# Designing an antibody Fv against Cas2

An aspartate on one of the target's helices lay within reach of both antibody chains, with a tyrosine next to it and a second helix nearby. The target was the CRISPR-associated endoribonuclease Cas2 from Chloroflexota. All structures and outcomes here were computed, not measured.

Target sequence: MNRVIVTYDITDDKARKKISDCCLDYGLDRHQFSVFSGLLKPIHLRALAKALEPLTETGQVLIIQIAADDWEKRIEIGARP

Starting Fv: VH: EVQLQQSGPELVQPGASVKISCKTSGYDENLKSMHWVKQSHGKSLEWIGGIHRGNGYTSYKQSFKDKATLTVDKSSSTAYMELNSLTSEDSAVYYCATFLFEYWGQGTLVTVSA VL: DILLTQSPAILSVSPGERVSFSCRASQSISGLVHWFQQRINGSPRLLIEYATSLASGIPSRFSGSGSGTDFTLTINSVESEDIADYYCQQILSRPFTFGSGTKLEIK

Modelled complex:
């Protein structure tokens, strides 16, 4: 399993809500309004990307895989939502 | 190894409520959602809803929104589904399943007597 | 809601025969479909994930294919232990709907 970050900038309200719902269904945690992270097996990460693809007409989704060492070194400033 | 153990069968009267438990082992509760599925006798499977184990976020199929309530207890690794205002239409086997339905509990038979 | 139509309702075949189960979605689901086996009095058992990927511990006689709206589960040589109901499920979007199932009978 790899840690992933999902971030998106989508202007259509309905699509944006569907992206956040999808991230939650895949068991990801919300870090910011449009930022999620969690652990996914590669096959589930590919499925998430397929599920999000139709929702990108008014913007972009970026998914970044992060090595465990780098994730542990993260700095969080401010309270989570 | 992931295992989901559900509470035993329930025989209840119309109008009552029932609370079904689903205890998990070998699964990372903080990172995954738990889902619930209904199967009436001789009928197909019907998704009820899901709960995010980390923050308690819930989703429901519209027809179950006023029927089912999903909760989790992280300290005991147990998810719960409460069904209220039971009728004969609610008699079914109820399953819990992990994220993306890879692992399933053994099922809990709920029988609503006349 | 995305509707999944399974056909036929019942398949009756002899041991060793090839059998195929059909699942059709009311819209494209990007291959986000699972197949399950359910034996009598048993829980659903994941066979195929994401249309084509064989789940852990599932015999190689099971395979999945299809894309877009049409999906197929195949058993290339049916065994007596394969007597069960078979369901497809879409996992593209809520609600995560299931097909009505196909019952496999062995002559």
């Amino acid at each position: 399993m790899n840690r992933v970050i999902v971030t998106y900038d989508i202007t259509d309200d309905k699509a944006r809500k569907k992206i956040s719902d999808c991230c939650l269904d895949y068991g990801l945690d919300r870090h910011q309004f449009s930022v999620f992270s969690g652990l996914l097996k590669p096959i589930h990460l590919r499925a998430l990307a397929k599920a999000l693809e139709p929702l990108t007409e008014t913007g972009q989704v970026l998914i970044i895989q992060i090595a465990a060492d780098d994730w542990e070194k993260r700095i969080e400033i401010g309270a989570r939502p | 190894e992931v295992q989901l153990q559900q509470s035993g069968p329930e025989l209840v009267q119309p109008g009552a409520s029932v609370k079904i438990s689903c205890k998990t082992s070998g699964y990372d509760e903080n990172l995954k959602s738990m889902h619930w599925v209904k199967q009436s006798h001789g009928k197909s499977l019907e998704w009820i809803g899901g709960i995010h184990r980390g923050n308690g976020y819930t989703s429901y199929k519209q027809s179950f929104k006023d029927k089912a309530t999903l909760t989790v207890d992280k300290s005991s690794s147990t998810a719960y589904m409460e069904l209220n205002s039971l009728t004969s239409e609610d008699s079914a086997v109820y399953y819990c399943a992990t994220f993306l339905f890879e692992y399933w509990g053994q099922g809990t038979l709920v029988t609503v007597s006349a | 809601d995305i509707l999944l139509t399974q056909s036929p309702a019942i398949l009756s075949v002899s041991p060793g025969e090839r059998v195929s189960f059909s699942c059709r979605a009311s819209q494209s689901i990007s291959g986000l479909v699972h197949w399950f086996q359910q034996r009598i009095n048993g829980s659903p058992r994941l066979l195929i994930e994401y249309a084509t990927s064989l789940a852990s511990g599932i015999p190689s006689r099971f395979s999945g294919s299809g894309s877009g709206t049409d999906f197929t589960l195949t058993i290339n040589s049916v065994e007596s232990e394969d007597i069960a109901d078979y369901y497809c499920q879409q996992i593209l979007s809520r609600p995560f709907t299931f097909g009505s199932g196909t019952k496999l009978e062995i002559k």

Binder residues are marked VH or VL and numbered sequentially along each chain; unmarked residues belong to Cas2. Each variant was compared with the baseline, the best design up to that point.

## 1. VH Y57R + VH S59D + VL L32P

The predicted change in binding was a large decrease. VH Y57 had hydrogen-bonded to D21 and lain against L24, VH S59 had grazed D25, and VL L32 had rested on A47, K50 and A51. The variant could not be placed reliably, leaving the cause unresolved.

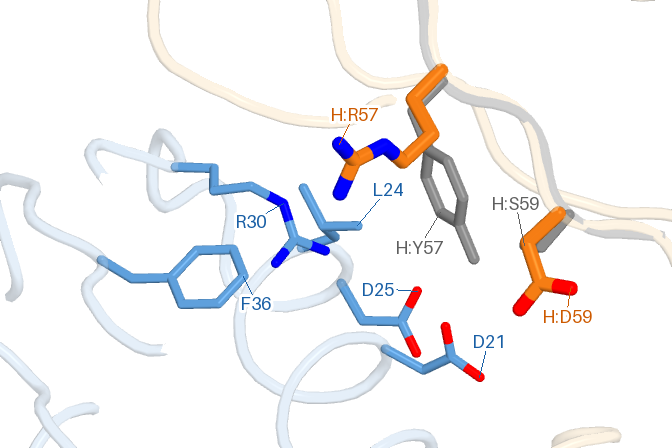
VH Y57R + VH S59D overlaid on the earlier pose near D21, L24 and D25, with old side chains gray, new ones orange and target residues blue. Each close-up shows one of several predicted models, with close polar atoms joined by dashes; the text follows the consensus of the predictions, so the two can differ.

## 2. VH S33M

The computed verdict was beneficial, and this variant became the baseline. In CDR-H1, serine's hydrogen bond to the D25 backbone gave way to methionine lying against L24 and D25. The longer, nonpolar side chain probably covered the exposed leucine better.

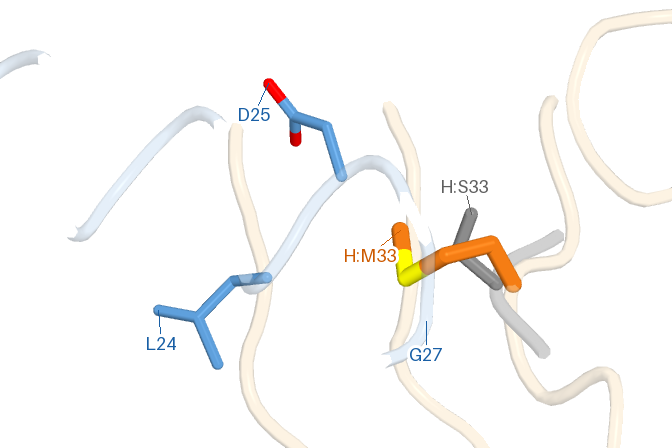
VH S33M beside L24, D25 and G27.

## 3. VH D28E

Predicted affinity roughly equaled the baseline's, so the substitution was not kept. This CDR-H1 aspartate had only brushed M1, and glutamate found no lasting partner, suggesting a peripheral position.

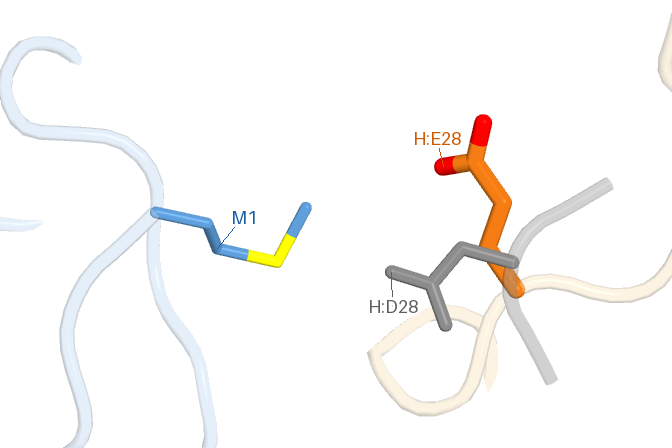
VH D28E near M1.

## 4. VH L31V + VL S30G + VL L92V + VL R94H

This variant was expected to bind far less tightly. In CDR-L3, VL H94 hydrogen-bonded to D25 but lacked arginine's salt bridges to D21 and D25, while the shorter VL V92 lost A51. The other substitutions changed little locally, so CDR-L3 was the likelier source of the loss.

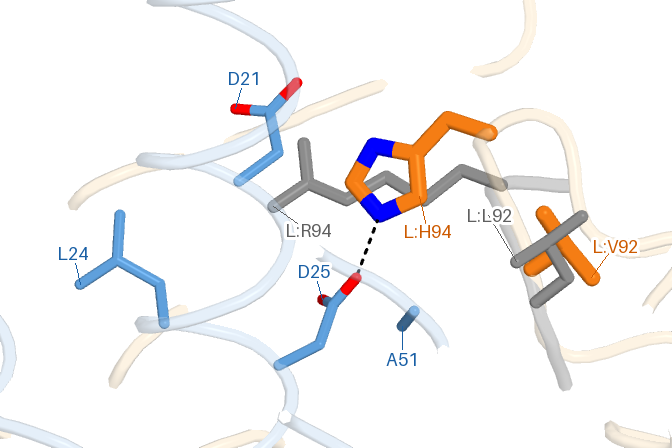
VL R94H + VL L92V with D21, D25 and A51.

## 5. VL Y50G

This was a large loss for predicted binding. The CDR-L2 tyrosine had covered I43, H44 and A47 and hydrogen-bonded to H44. Glycine only skimmed I43 and R46, and the pose shifted, suggesting that the ring had anchored the Fv on this helix.

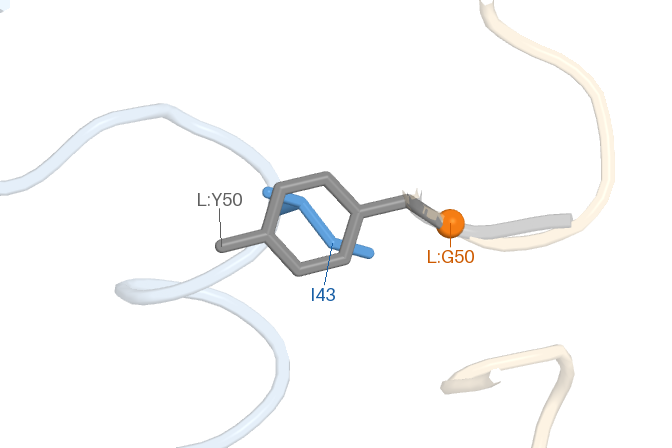
VL Y50G near I43, with the old binder overlaid on the new pose.

## 6. VH L100T + VL L32Y + VL I91V + VL L92I

Introducing these substitutions lowered predicted binding. VH T100, in CDR-H3, kept H44 but lost Y26, and VL positions 91 and 92 let go of Y26 and A51. VL Y32 lost K50 while hydrogen-bonding to the A47 and A51 backbones. Those bonds apparently did not repay the lost nonpolar contact.

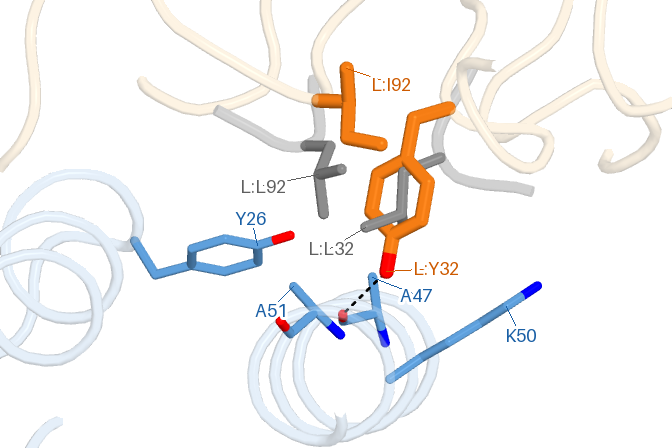
VL L32Y + VL L92I with Y26, A47, K50 and A51.

## 7. VL Y50F + VL L92I + VL R94Y

Modelled binding showed a large decrease. VL F50 still covered I43, H44 and A47 but had no hydroxyl to bond with H44, and VL I92 retained A51. VL Y94 leaned on D25 without either salt bridge. Either polar loss could have contributed.

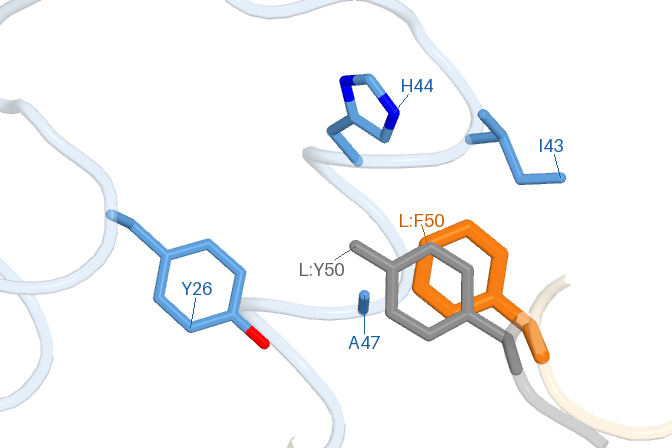
VL Y50F facing I43, H44 and A47.

## 8. VH K32R + VH Y57F + VL L32D + VL F96L

The variant was computed to be strongly detrimental. The original residues had supplied, respectively, a salt bridge to D29, a hydrogen bond to D21, cover for A47, K50 and A51, and contact with D25. No dependable pose emerged to show which change mattered.

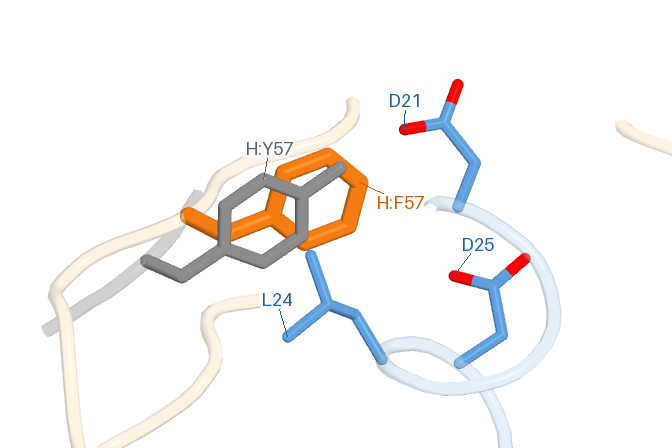
VH Y57F near D21, L24 and D25.

## 9. VH S59D + VH F99L + VH L100Y + VL F96L

Predicted affinity trailed the baseline's. In CDR-H3, VH L99 kept Y26 but exchanged H44 for G27, while VH Y100 held Y26 and H44 and added a hydrogen bond to the Y26 backbone. VH D59 and VL L96 both lost touch with D25. Replacing both phenylalanines may have cost more than the new bond returned.

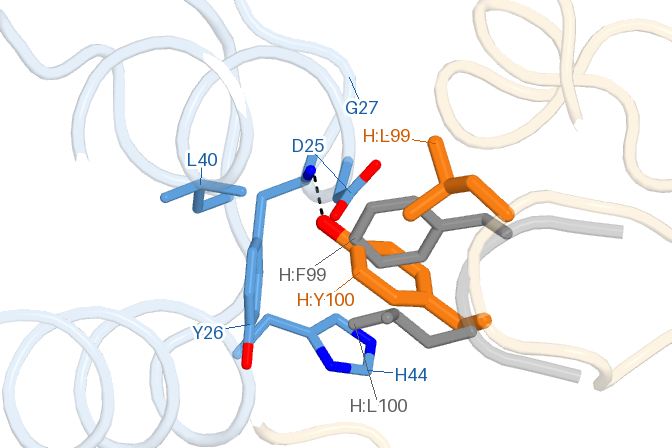
VH F99L + VH L100Y around Y26, G27 and H44.

## 10. VH M33L + VH Y57M + VL R94L + VL F96Y

The binder was expected to hold much less tightly. All the replaced residues had touched D21, L24 or D25, and the variant had no trustworthy pose. Removing the positive charge facing both aspartates was a plausible cause, though not an isolated one.

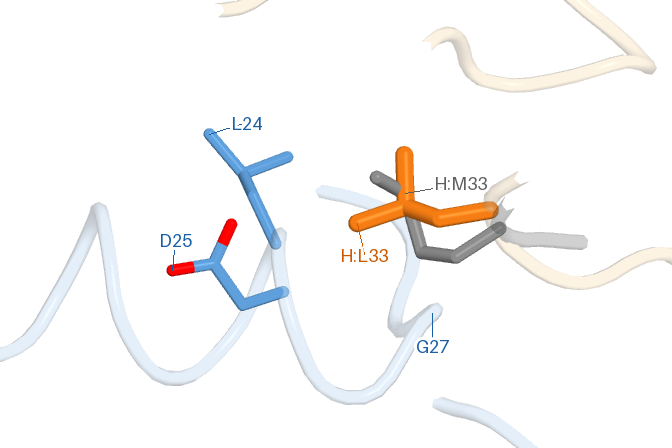
VH M33L overlaid on the earlier pose near L24, D25 and G27.

## 11. VL R94Y

This single substitution was a major loss for predicted binding. Arginine had formed salt bridges with D21 and D25 and a hydrogen bond to the D21 backbone; with tyrosine, no convincing pose remained. The acidic pair appeared to need a positive partner, which could also account for variant 7.

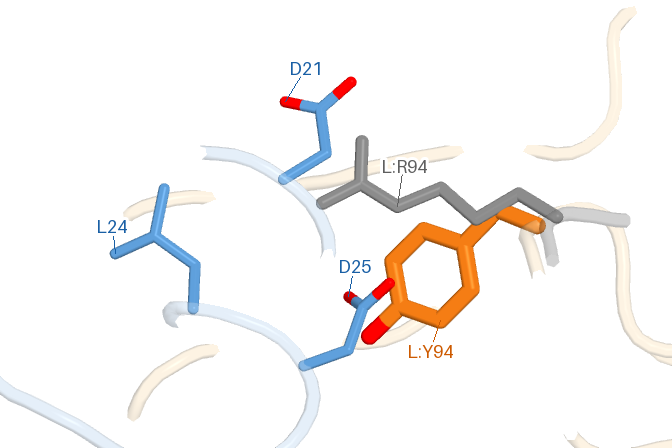
VL R94Y overlaid on the earlier pose near D21, L24 and D25.

## 12. VH H52Y + VL S53G + VL R94H + VL F96P

Together these lowered modelled binding. VH Y52, in CDR-H2, kept histidine's hydrogen bonds to D29 and the L28 backbone while moving from G27 to L24. VL G53 gave up a faint contact with I43, and VL P96 lost D25. VL H94 again replaced salt bridges with a hydrogen bond, a likely cost.

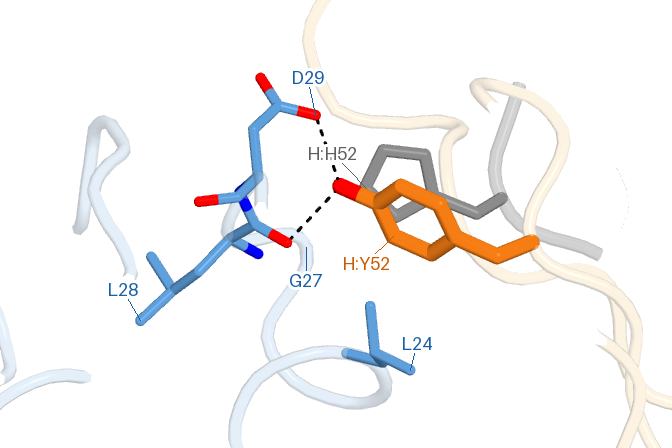
VH H52Y among L24, G27, L28 and D29.

## 13. VH Y57D

The predicted change in binding was negligible, and the baseline stood. Aspartate lost tyrosine's hydrogen bond to D21 and its contact with L24, so these seemed dispensable. VH H52 moved onto L24, perhaps compensating, although it gave up its own hydrogen bonds.

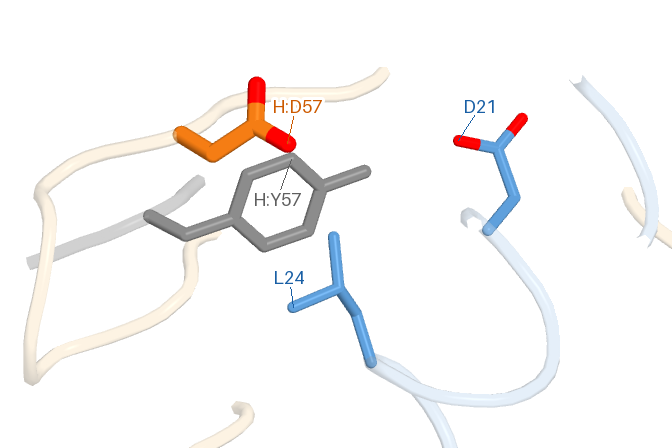
VH Y57D near D21 and L24.

## 14. VH L31V + VH K32E + VH Y57K + VL S30G

The computed verdict was strongly unfavorable. VH E32 turned a salt bridge with D29 into a meeting of like charges, and VH K57 kept L24 but lost D21 and approached the positive R30. VH V31 and VL G30 made no lasting contact. Repulsion offered a reasonable explanation.

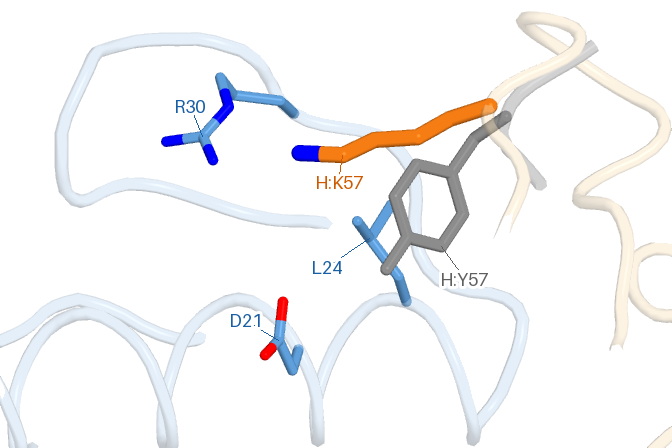
VH Y57K near D21, L24 and R30.

## 15. VL L32D

Predicted affinity fell far short of the baseline's. The CDR-L1 leucine had covered A47, K50 and A51, whereas aspartate held none of them, not even the lysine. A short, charged side chain probably suited this alanine-rich face poorly.

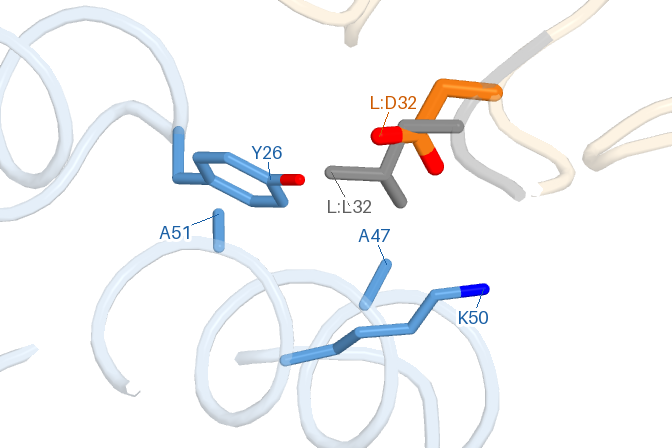
VL L32D opposite A47, K50 and A51.

## 16. VH H52Y + VL S30D + VL L92M

This variant was expected to bind more tightly and became the baseline. VH Y52 lay on L24 and kept the hydrogen bond to D29, though not the one to L28. VL D30 settled against K50, despite nearby E53, and VL M92 reached P54 instead of A51. Better packing may have helped, but no substitution could be credited alone.

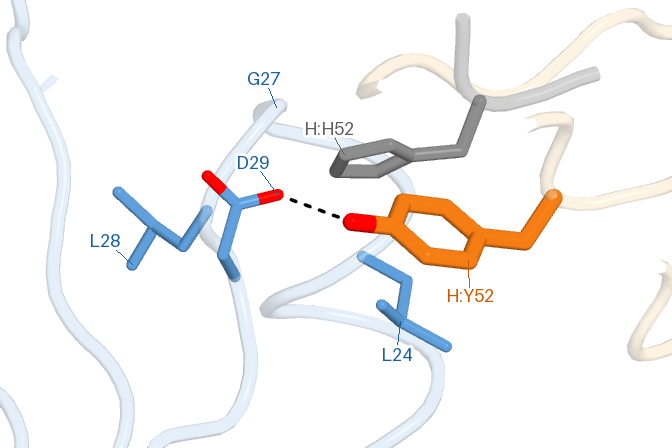
VH H52Y with L24, L28 and D29.

## 17. VH L31V + VH M33R + VL M92L + VL R94H

The combination was about neutral for predicted binding and was not kept. VL H94 lost arginine's salt bridges, but VH R33 formed its own with D21 and D25 while still touching L24. VL L92 loosened from P54, and VH V31 stayed clear. The positive charge could apparently come from either chain.

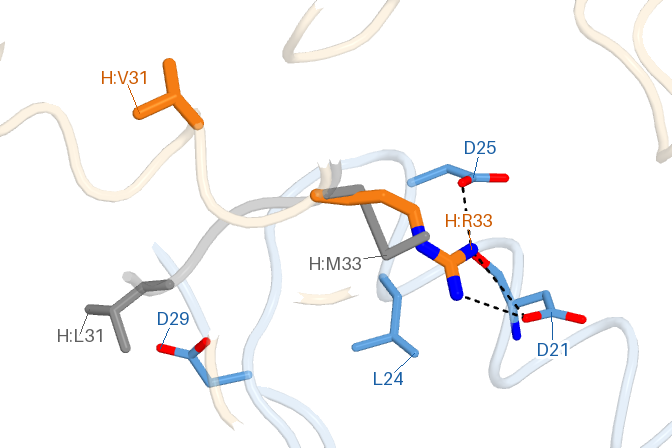
VH M33R + VH L31V near D21, L24, D25 and D29.

## 18. VH L31V + VH Y57R + VH L100I + VH E102I

Introducing these raised predicted binding, and all were kept. VH R57 left L24 to form a salt bridge with D21 and a hydrogen bond to S20, despite nearby K17; VL R94 ceded its bridge to D21. VH I100 retained D25 and Y26 and added a backbone-to-backbone hydrogen bond with D25. VH I102 grazed H44, and VH V31 made no lasting contact. Giving each aspartate its own arginine may have helped, though this was not isolated.

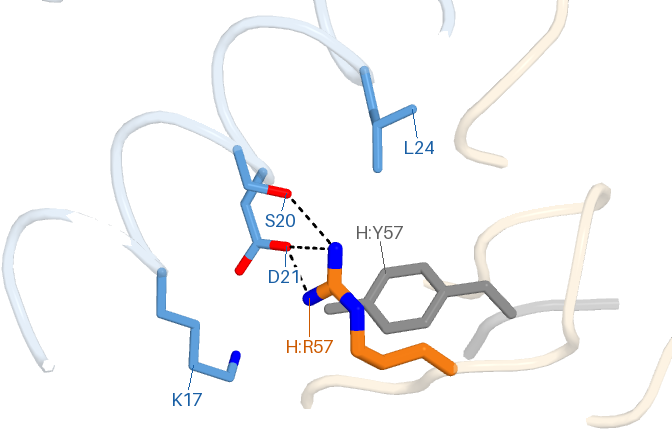
VH Y57R with K17, S20, D21 and L24.

## The resulting design

Variant 18 was best overall, with a confidently modelled interface and much stronger predicted binding than the start. It carried VH L31V + S33M + H52Y + Y57R + L100I + E102I and VL S30D + L92M.

Final Fv: VH: EVQLQQSGPELVQPGASVKISCKTSGYDENVKMMHWVKQSHGKSLEWIGGIYRGNGRTSYKQSFKDKATLTVDKSSSTAYMELNSLTSEDSAVYYCATFIFIYWGQGTLVTVSA VL: DILLTQSPAILSVSPGERVSFSCRASQSIDGLVHWFQQRINGSPRLLIEYATSLASGIPSRFSGSGSGTDFTLTINSVESEDIADYYCQQIMSRPFTFGSGTKLEIK

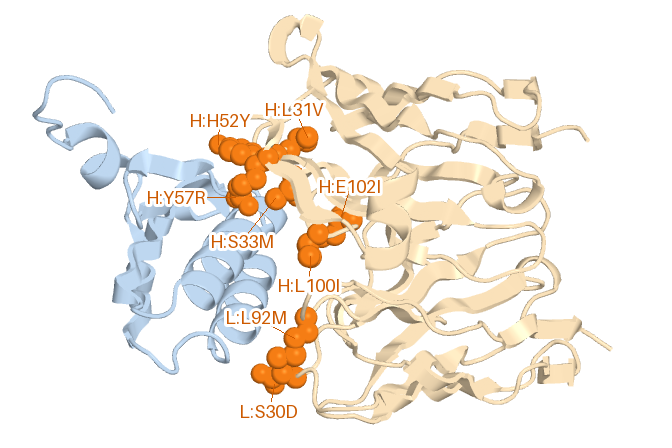
The final complex, with Cas2 pale blue, the Fv pale orange and side chains that differ from the start as orange spheres.

## What the predictions favor

The predictions favored positive charge facing D21 and D25, supplied in the end by VH R57 and VL R94. Replacing VL R94 was tolerated only when VH R33 took over. Neighboring L24 suited long or aromatic side chains such as VH M33 and VH Y52, and Y26 lay against the nonpolar VH F99 and VH I100.

On the other helix, the models favored a large ring at VL 50 over I43, H44 and A47, and leucine at VL 32 over A47, K50 and A51. The clearest things to avoid were glycine at VL 50, aspartate at VL 32 and tyrosine at VL 94. On weaker evidence, the predictions also disfavored an acidic side chain at VH 32, beside D29.